# Mutating an antibody against a SnoaL-like protein

The target is a SnoaL-like domain-containing protein from Pseudomonadota.

Target sequence: MTDDDFRQWLDRYGDAWREGDPDAAAELFCAGAAYHETPFDAPMIGTAAIHRYWTDGAKNAQTAVSFEAMPILLKKNTGFAHWRATFRRVPSNAYVELDGVLSARFDSAMRCEEFREWWHRKETQAGSGDPTRTP

Starting antibody Fv (heavy chain H: and light chain L:, each numbered sequentially; target residues take no prefix): VH: EVQLVESGGGLVQPGGSLRLSCATSGFTSDDDYSSWVRQAPGKGLVWIGEVSGKGKYKNYTPSLKDQFTISRDNAKNTLYLQMNSLRAEDTAVYYCTRRVWEHDDDDIELVYYWGQGTLVTVSS VL: DIQMTQSPSSLSASVGDRVTITCRASQDISSYLNWYQQKPGKAPKLLIYYASNLQSGVPSRFSGSGSGTDFTFTISSLQPEDIATYYCQQENSDPLTFGQGTKLEIK

Predicted complex (target, then binder):
């Protein structure tokens, strides 16, 4: 896997999120992939589980998504990237900012087999005009 | 109104094959997940497998995957379950399901639609 | 596979009683747990999704709570029409799995 391959994978990941496209997201992962959305919970296992997670989140619960990623390192078949995202929650319209790091370990077909993310979240209620933290 | 209607159940001999159909009406989304679930008489629910809305992603309970195949024909709004090498323990009511997010003006919720089931009896 | 264990397997209670059913996952499933009601001769019906979200049209006497491995389903005041078998189901990981069910009867 090359640095360009990892950048292309990150671009597809970002496109899937911006478009709210669970099918595009699931294509990025191999069968049996482990998806660690947070270090505090057990991973989601398998492309159907990942597809449902993206259906429930990116497709149905978020609008106006932005996403940017900067590759940090690719070592053999494991890539690390700094990323930022913003979106509005459905139906509350709360503004959410995420800033984090992800790691992705790839198989020989360049599909992710283990995905981990660590992120901080800042959330601002809709219509306040003043960014305040939710209690 | 969304409706799911299973068909194709009946009596089949051990070692036989059967194809079940699940016709869907009143629903137009292709980003759902459709599943088959069975329930042997007096027993609990057993998930067989699922297929993504466009038919690309399929997943099965591992012990059943060599025996069952799920497919869908979106032009006909129909889900299929192909069952092979049937045994007495495959006697059950077979349900199809569809998992969708439904949007109302100010709300969203997850909904599972279920058919009424079709009985498959495997007996000599 | 993630095994789901319900307690109790069967339960008898009087109208007006508080009823509690538990579901334990063999590993962490976050909050990706559903509760279904199946009345005799009928297909299952979703009551609660994501551990605690009540489906619209479901009476407010039904509730769910929990995360991780331990989940609780509660009927605050049992009604005659609540006679059913109740199932939990995890959606965290493939394959999807159900609990063995809890049969609820009126005394």
């Amino acid at each position: 896997m090359t640095d360009d391959d990892f950048r292309q994978w990150l671009d597809r990941y970002g496109d899937a999120w911006r478009e709210g496209d669970p099918d595009a997201a699931a294509e990025l992962f191999c069968a049996g992939a482990a998806y660690h959305e947070t270090p505090f919970d057990a991973p989601m296992i398998g492309t159907a589980a990942i597809h449902r997670y993206w259906t429930d989140g990116a497709k149905n619960a978020q609008t106006a998504v932005s996403f940017e990623a900067m590759p940090i390192l690719l070592k053999k078949n494991t890539g690390f990237a700094h990323w930022r995202a913003t979106f509005r929650r459905v139906p509350s319209n709360a503004y959410v900012e995420l800033d984090g790091v992800l790691s992705a370990r790839f198989d020989s077909a360049m599909r992710c087999e283990e995905f981990r993310e660590w992120w901080h979240r800042k959330e601002t209620q809709a219509g306040s005009g003043d960014p305040t933290r939710t209690p | 109104e969304v409706q799911l209607v299973e068909s194709g159940g009946g009596l089949v001999q051990p070692g036989g094959s059967l194809r079940l159909s699940c016709a869907t009406s009143g629903f137009t989304s292709d980003d759902d997940y459709s599943s088959w679930v069975r329930q042997a008489p007096g027993k609990g629910l057993v998930w067989i497998g699922e297929v993504s809305g466009k038919g690309k992603y399929k997943n099965y309970t591992p012990s059943l995957k060599d025996q069952f195949t799920i497919s869908r024909d979106n032009a006909k709004n129909t889900l299929y379950l192909q069952m092979n090498s049937l045994r007495a323990e495959d006697t059950a009511v077979y349900y199809c399901t569809r998992r969708v997010w439904e949007h109302d003006d100010d709300d969203i919720e997850l909904v599972y639609y279920w058919g009424q089931g079709t009985l498959v009896t495997v007996s000599s | 596979d993630i095994q789901m264990t319900q307690s109790p397997s069967s339960l008898s209670a009087s109208v007006g009683d508080r009823v509690t059913i538990t579901c334990r996952a063999s590993q962490d499933i976050s909050s990706y747990l559903n509760w279904y009601q199946q009345k005799p001769g009928k297909a299952p019906k979703l009551l609660i999704y994501y551990a605690s979200n009540l489906q619209s049209g479901v009476p407010s006497r039904f509730s769910g709570s929990g995360s991780g491995t331990d989940f609780t389903f509660t009927i605050s005041s049992l009604q005659p029409e609540d006679i059913a078998t109740y199932y939990c189901q995890q959606e965290n990981s493939d394959p999807l799995t159900f609990g063995q069910g809890t049969k609820l009867e009126i005394k």

All structures and binding changes here are predicted, not measured.

## Mutant 1

H:Asp31 forms a salt bridge with Lys59, and H:His103 hydrogen-bonds to Asn60. How would you rate H:aspartate 31 to serine with H:histidine 103 to tyrosine?

Result: Very harmful, the prediction says. No reliable complex emerges. Serine gives up the charge and tyrosine adds bulk, but their effects cannot be separated.

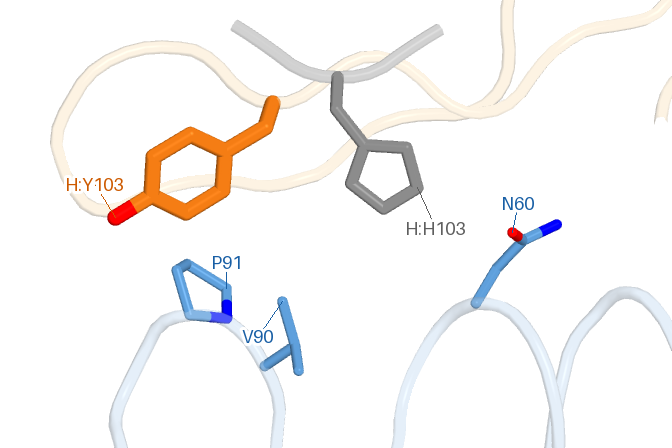
H:histidine 103 to tyrosine near Asn60, Val90 and Pro91, with the old side chain gray, the new orange and the target blue. The close-ups each come from a single predicted structure, whose polar contacts are dashed; the text counts only contacts that most of the models share.

## Mutant 2

H:His103, in CDR-H3, also rests against Asn60. What would you expect H:histidine 103 to glutamate to do to binding?

Result: Weaken it, as modelled. The placement is uncertain, but a carboxylate may substitute poorly for the ring.

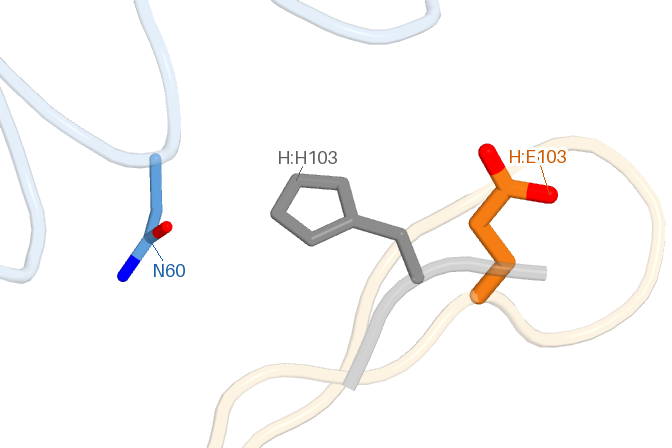
H:histidine 103 to glutamate beside Asn60.

## Mutant 3

H:Trp101 lies against Asp56 and Asn60, hydrogen-bonding to the former. What is the impact of H:tryptophan 101 to leucine?

Result: Predicted binding is about unchanged, and tryptophan stays. Leucine touches both residues, though the H:Trp101 and H:His103 hydrogen bonds go. Nonpolar bulk may suffice, perhaps helped by new contacts from H:Ile108 and L:Asp94.

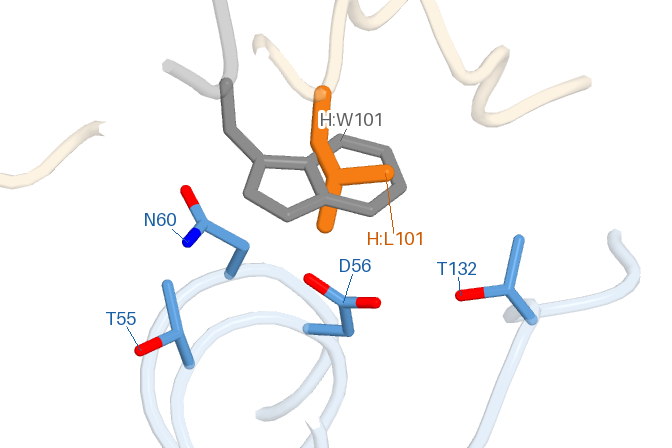
H:tryptophan 101 to leucine near Thr55, Asp56 and Asn60.

## Mutant 4

H:Lys56 pairs with Glu27, and L:Asn92 hydrogen-bonds to the Pro43 backbone. Is H:lysine 56 to valine with L:asparagine 92 to tryptophan harmful or helpful?

Result: Very helpful, by prediction; this becomes the running best. H:Val56 meets Asp23, and L:Trp92 lies on Met44. H:Asp32 takes over the Lys59 salt bridge, while H:Lys54 loses its bridge to Asp23. Added nonpolar contact may outweigh the lost charge pairs, though neither mutation is tested alone.

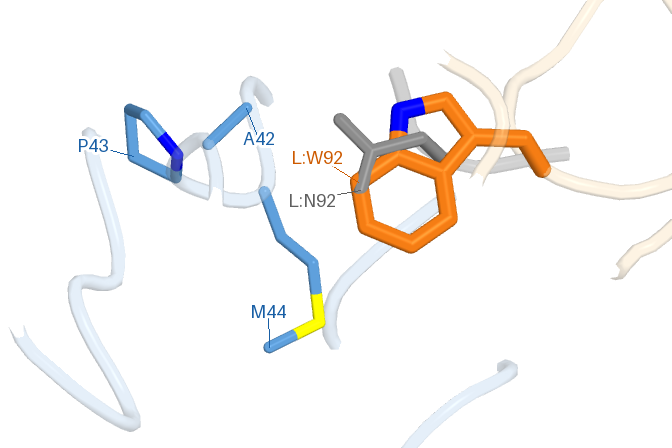
L:asparagine 92 to tryptophan beside Ala42, Pro43 and Met44.

## Mutant 5

H:Tyr57, in CDR-H2, now touches Ala48 and His51 and hydrogen-bonds to the Ala48 backbone. What is your verdict on H:tyrosine 57 to valine?

Result: A predicted help, giving a new running best. Valine keeps both neighbours and adds Thr47, so a compact side chain may fit this helix better. H:Asp32 loses its contacts, while H:His103 regains its bond to Asn60.

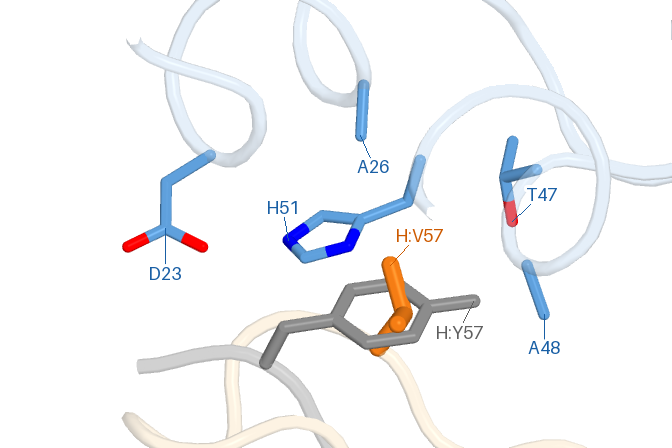
H:tyrosine 57 to valine near Thr47, Ala48 and His51.

## Mutant 6

L:Asp94, in CDR-L3, nestles against Ile45 and Gly46 and hydrogen-bonds to the backbone of Ala48 and Ala49. How would you rate L:aspartate 94 to arginine?

Result: Very harmful in the model, which finds no dependable binding arrangement. Aspartate probably caps the helix's first turn, accepting bonds from exposed backbone amides, as arginine's side chain cannot.

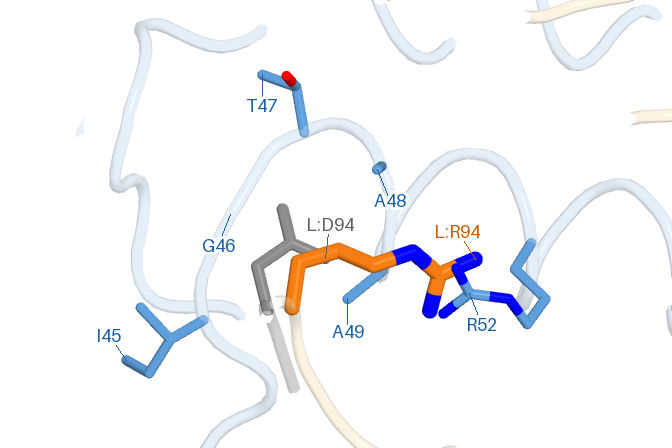
L:aspartate 94 to arginine, overlaid on the earlier pose near Ile45, Ala48 and Ala49.

## Mutant 7

H:Arg99 forms a salt bridge with Asp56 beside Arg52, while L:Tyr32 grazes Tyr53 and Asp56. What would you expect from H:arginine 99 to glutamate with L:tyrosine 32 to tryptophan?

Result: Much weaker predicted binding, with no trustworthy structure. Glutamate might attract Arg52 but repel Asp56, and tryptophan might crowd the site; either could be responsible.

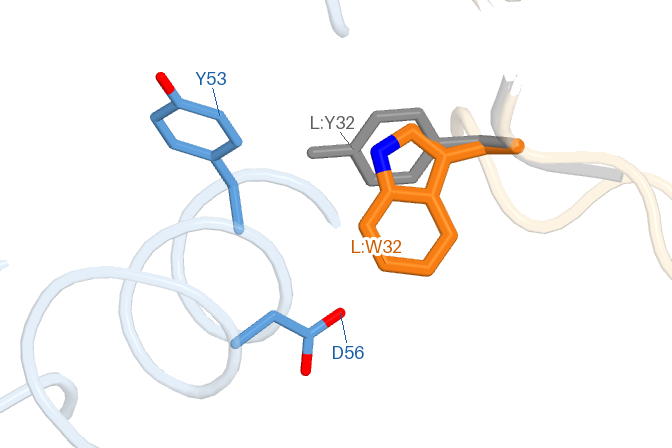
L:tyrosine 32 to tryptophan, overlaid on the earlier pose near Tyr53 and Asp56.

## Mutant 8

H:Ile108 touches Val90, and L:Asp94 holds the backbone around Ala48. What is the impact of H:isoleucine 108 to arginine with L:aspartate 94 to threonine?

Result: Computed binding strength drops sharply. H:Arg108 reaches Ala61, Pro91 and the Val90 backbone, but L:Thr94 only brushes Ala48. Losing the helix cap is a plausible cause, consistent with mutant 6, though arginine may contribute.

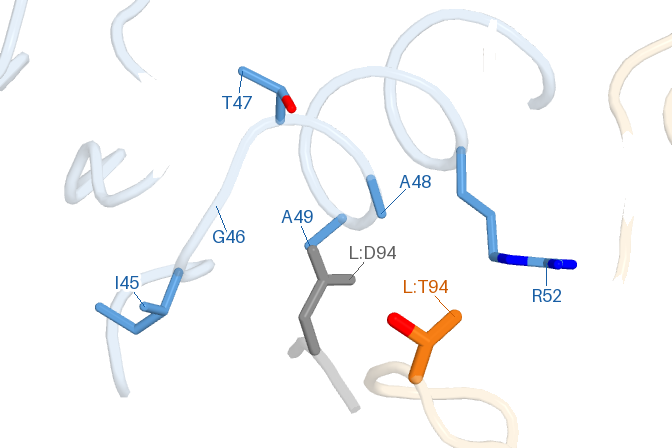
L:aspartate 94 to threonine near Ile45, Ala48 and Ala49.

## Mutant 9

H:Ser52 skims Asp23 and His51, and H:Trp101 covers Asp56 and Asn60. Is H:serine 52 to leucine with H:tryptophan 101 to aspartate harmful or helpful?

Result: Severely harmful, as computed, and the complex is left uncertain. Unlike the tolerated leucine at H:101, aspartate would bring negative charge to Asp56. H:Leu52 might also lack room.

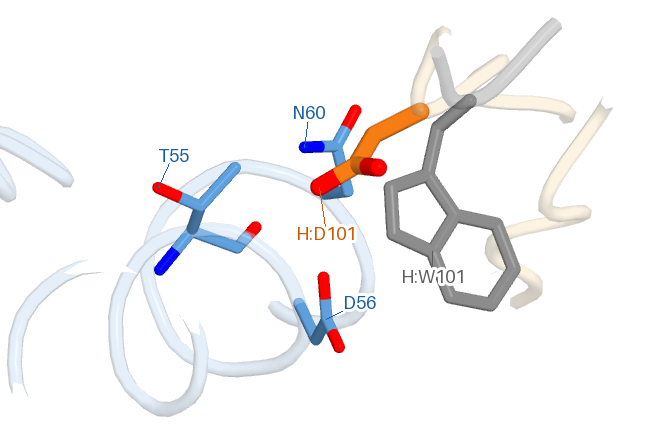
H:tryptophan 101 to aspartate, overlaid on the earlier pose near Thr55, Asp56 and Asn60.

## Mutant 10

H:Arg99 pairs with Asp56 while leaning on the like-charged Arg52. What is your verdict on H:arginine 99 to lysine?

Result: A major predicted hindrance, with no settled placement. Charge alone seems insufficient: arginine's flat guanidinium group may both bond to Asp56 and stack on Arg52, an arrangement neither lysine nor glutamate would reproduce.

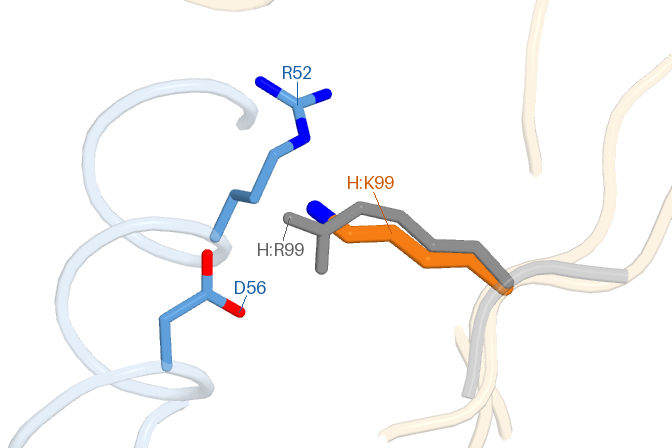
H:arginine 99 to lysine, overlaid on the earlier pose near Arg52 and Asp56.

## Mutant 11

H:His103 bonds to Asn60, while L:Asp28 bonds to the Ala42 backbone beside the like-charged Asp41. How would you rate H:histidine 103 to tyrosine with L:aspartate 28 to asparagine?

Result: Harmful, the model suggests. Tyrosine scarcely reaches Asn60 and Val90, and L:Asn28 keeps only the Asp41 contact. Lost contacts at either site may outweigh any relief of repulsion.

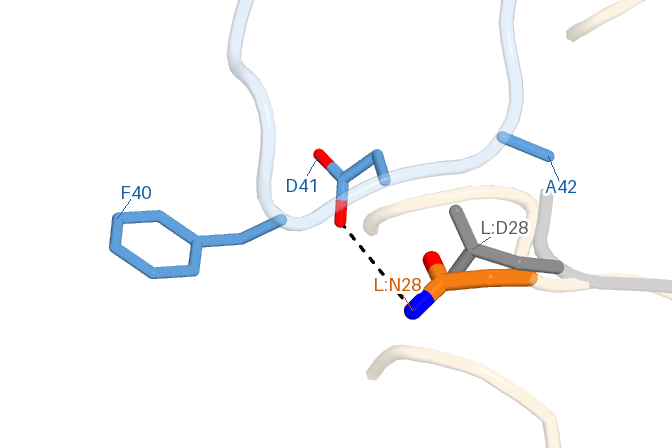
L:aspartate 28 to asparagine beside Phe40, Asp41 and Ala42.

## Mutant 12

L:Tyr50, in CDR-L2, touches and hydrogen-bonds to Asp56. What would you expect L:tyrosine 50 to phenylalanine to do?

Result: Next to nothing, by prediction, so tyrosine stays. The ring still meets Asp56. The hydroxyl seems dispensable, perhaps because Asp56 has other partners in H:Arg99 and H:Trp101.

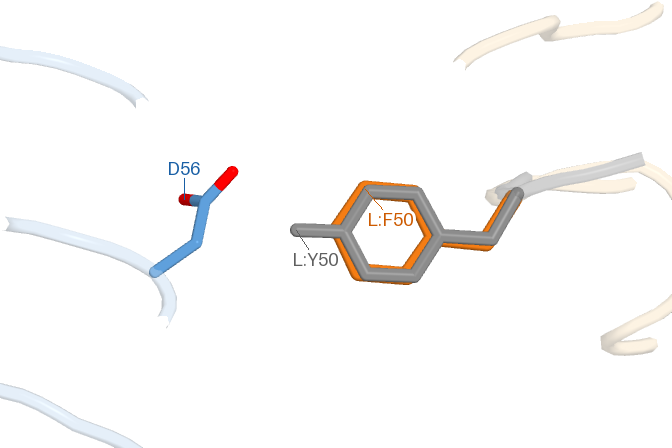
L:tyrosine 50 to phenylalanine beside Asp56.

## Mutant 13

H:Ile108 rests on Val90, and L:Asp28, in CDR-L1, sits against Asp41 and Ala42. What is the impact of H:isoleucine 108 to phenylalanine with L:aspartate 28 to serine?

Result: Predicted binding strength increases, making this the running best. Phenylalanine spans the nonpolar Ala61, Val90 and Pro91. Serine hydrogen-bonds to Asp41 instead of repelling it, and its backbone pairs with Ala42's. Either mutation could supply the gain.

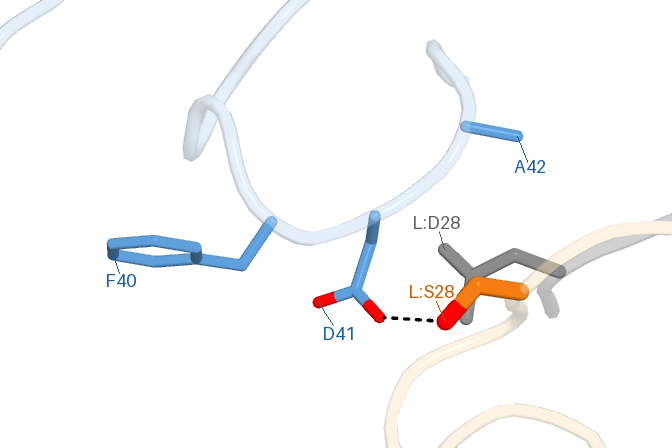
L:aspartate 28 to serine beside Phe40, Asp41 and Ala42.

## Mutant 14

H:His103 bonds to Asn60, and L:Ser28 to Asp41. Is H:histidine 103 to glutamine with L:serine 28 to aspartate harmful or helpful?

Result: Very harmful, as modelled. Glutamine leaves Asn60 and merely brushes Val90, while aspartate restores the like-charge pairing with Asp41. Both may cost binding.

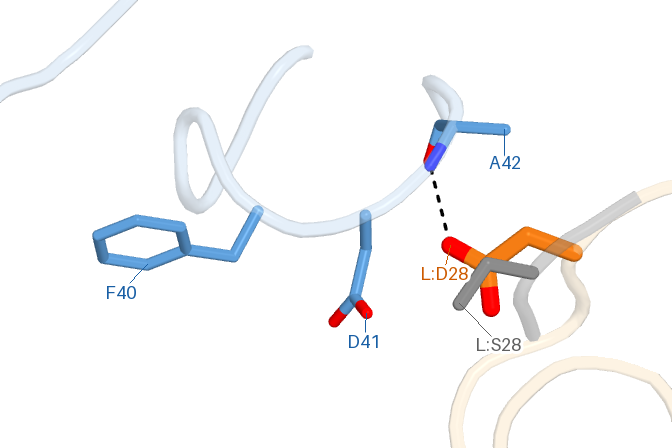
L:serine 28 to aspartate beside Phe40, Asp41 and Ala42.

## The overall best

Mutant 13 carries H:Val56, H:Val57, H:Phe108, L:Ser28 and L:Trp92. It is predicted to bind far better than the start, with a confidently modelled interface.

Final sequence: VH: EVQLVESGGGLVQPGGSLRLSCATSGFTSDDDYSSWVRQAPGKGLVWIGEVSGKGVVKNYTPSLKDQFTISRDNAKNTLYLQMNSLRAEDTAVYYCTRRVWEHDDDDFELVYYWGQGTLVTVSS VL: DIQMTQSPSSLSASVGDRVTITCRASQSISSYLNWYQQKPGKAPKLLIYYASNLQSGVPSRFSGSGSGTDFTFTISSLQPEDIATYYCQQEWSDPLTFGQGTKLEIK

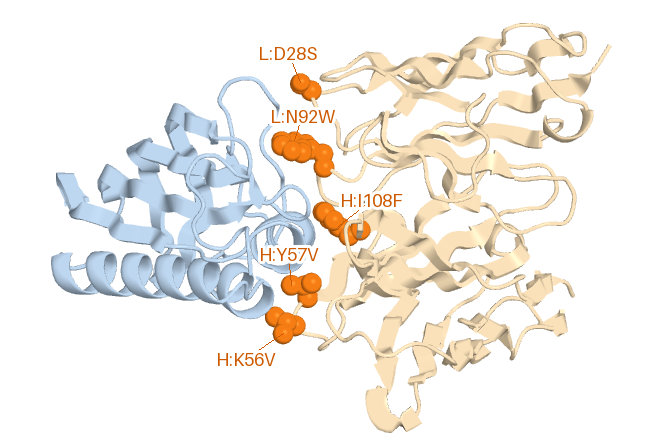
The final complex, with the target pale blue, the binder pale orange and side chains that differ from the start as orange spheres.

## What this target wants

The predictions favor arginine at H:99 for Arg52 and Asp56, aspartate at L:94 for the backbone at Ala48 and Ala49, and histidine at H:103 for Asn60. Every mutant replacing one of these fares worse, even with a conservative lysine at H:99. H:Tyr33 and H:Glu50 also hold the helix around Arg52, but are untested.

Around this core, the predictions favor compact valine at H:57 and accept leucine at H:101 or phenylalanine at L:50. Supported only in pairs are valine at H:56 with tryptophan at L:92 over the Met44 loop, and phenylalanine at H:108 on the Val90 patch with a small hydrogen-bond donor, serine, at L:28.

They suggest avoiding new negative charge beside Asp41, Asp56 or Asn60, and any side chain at L:94 that gives up the helix cap.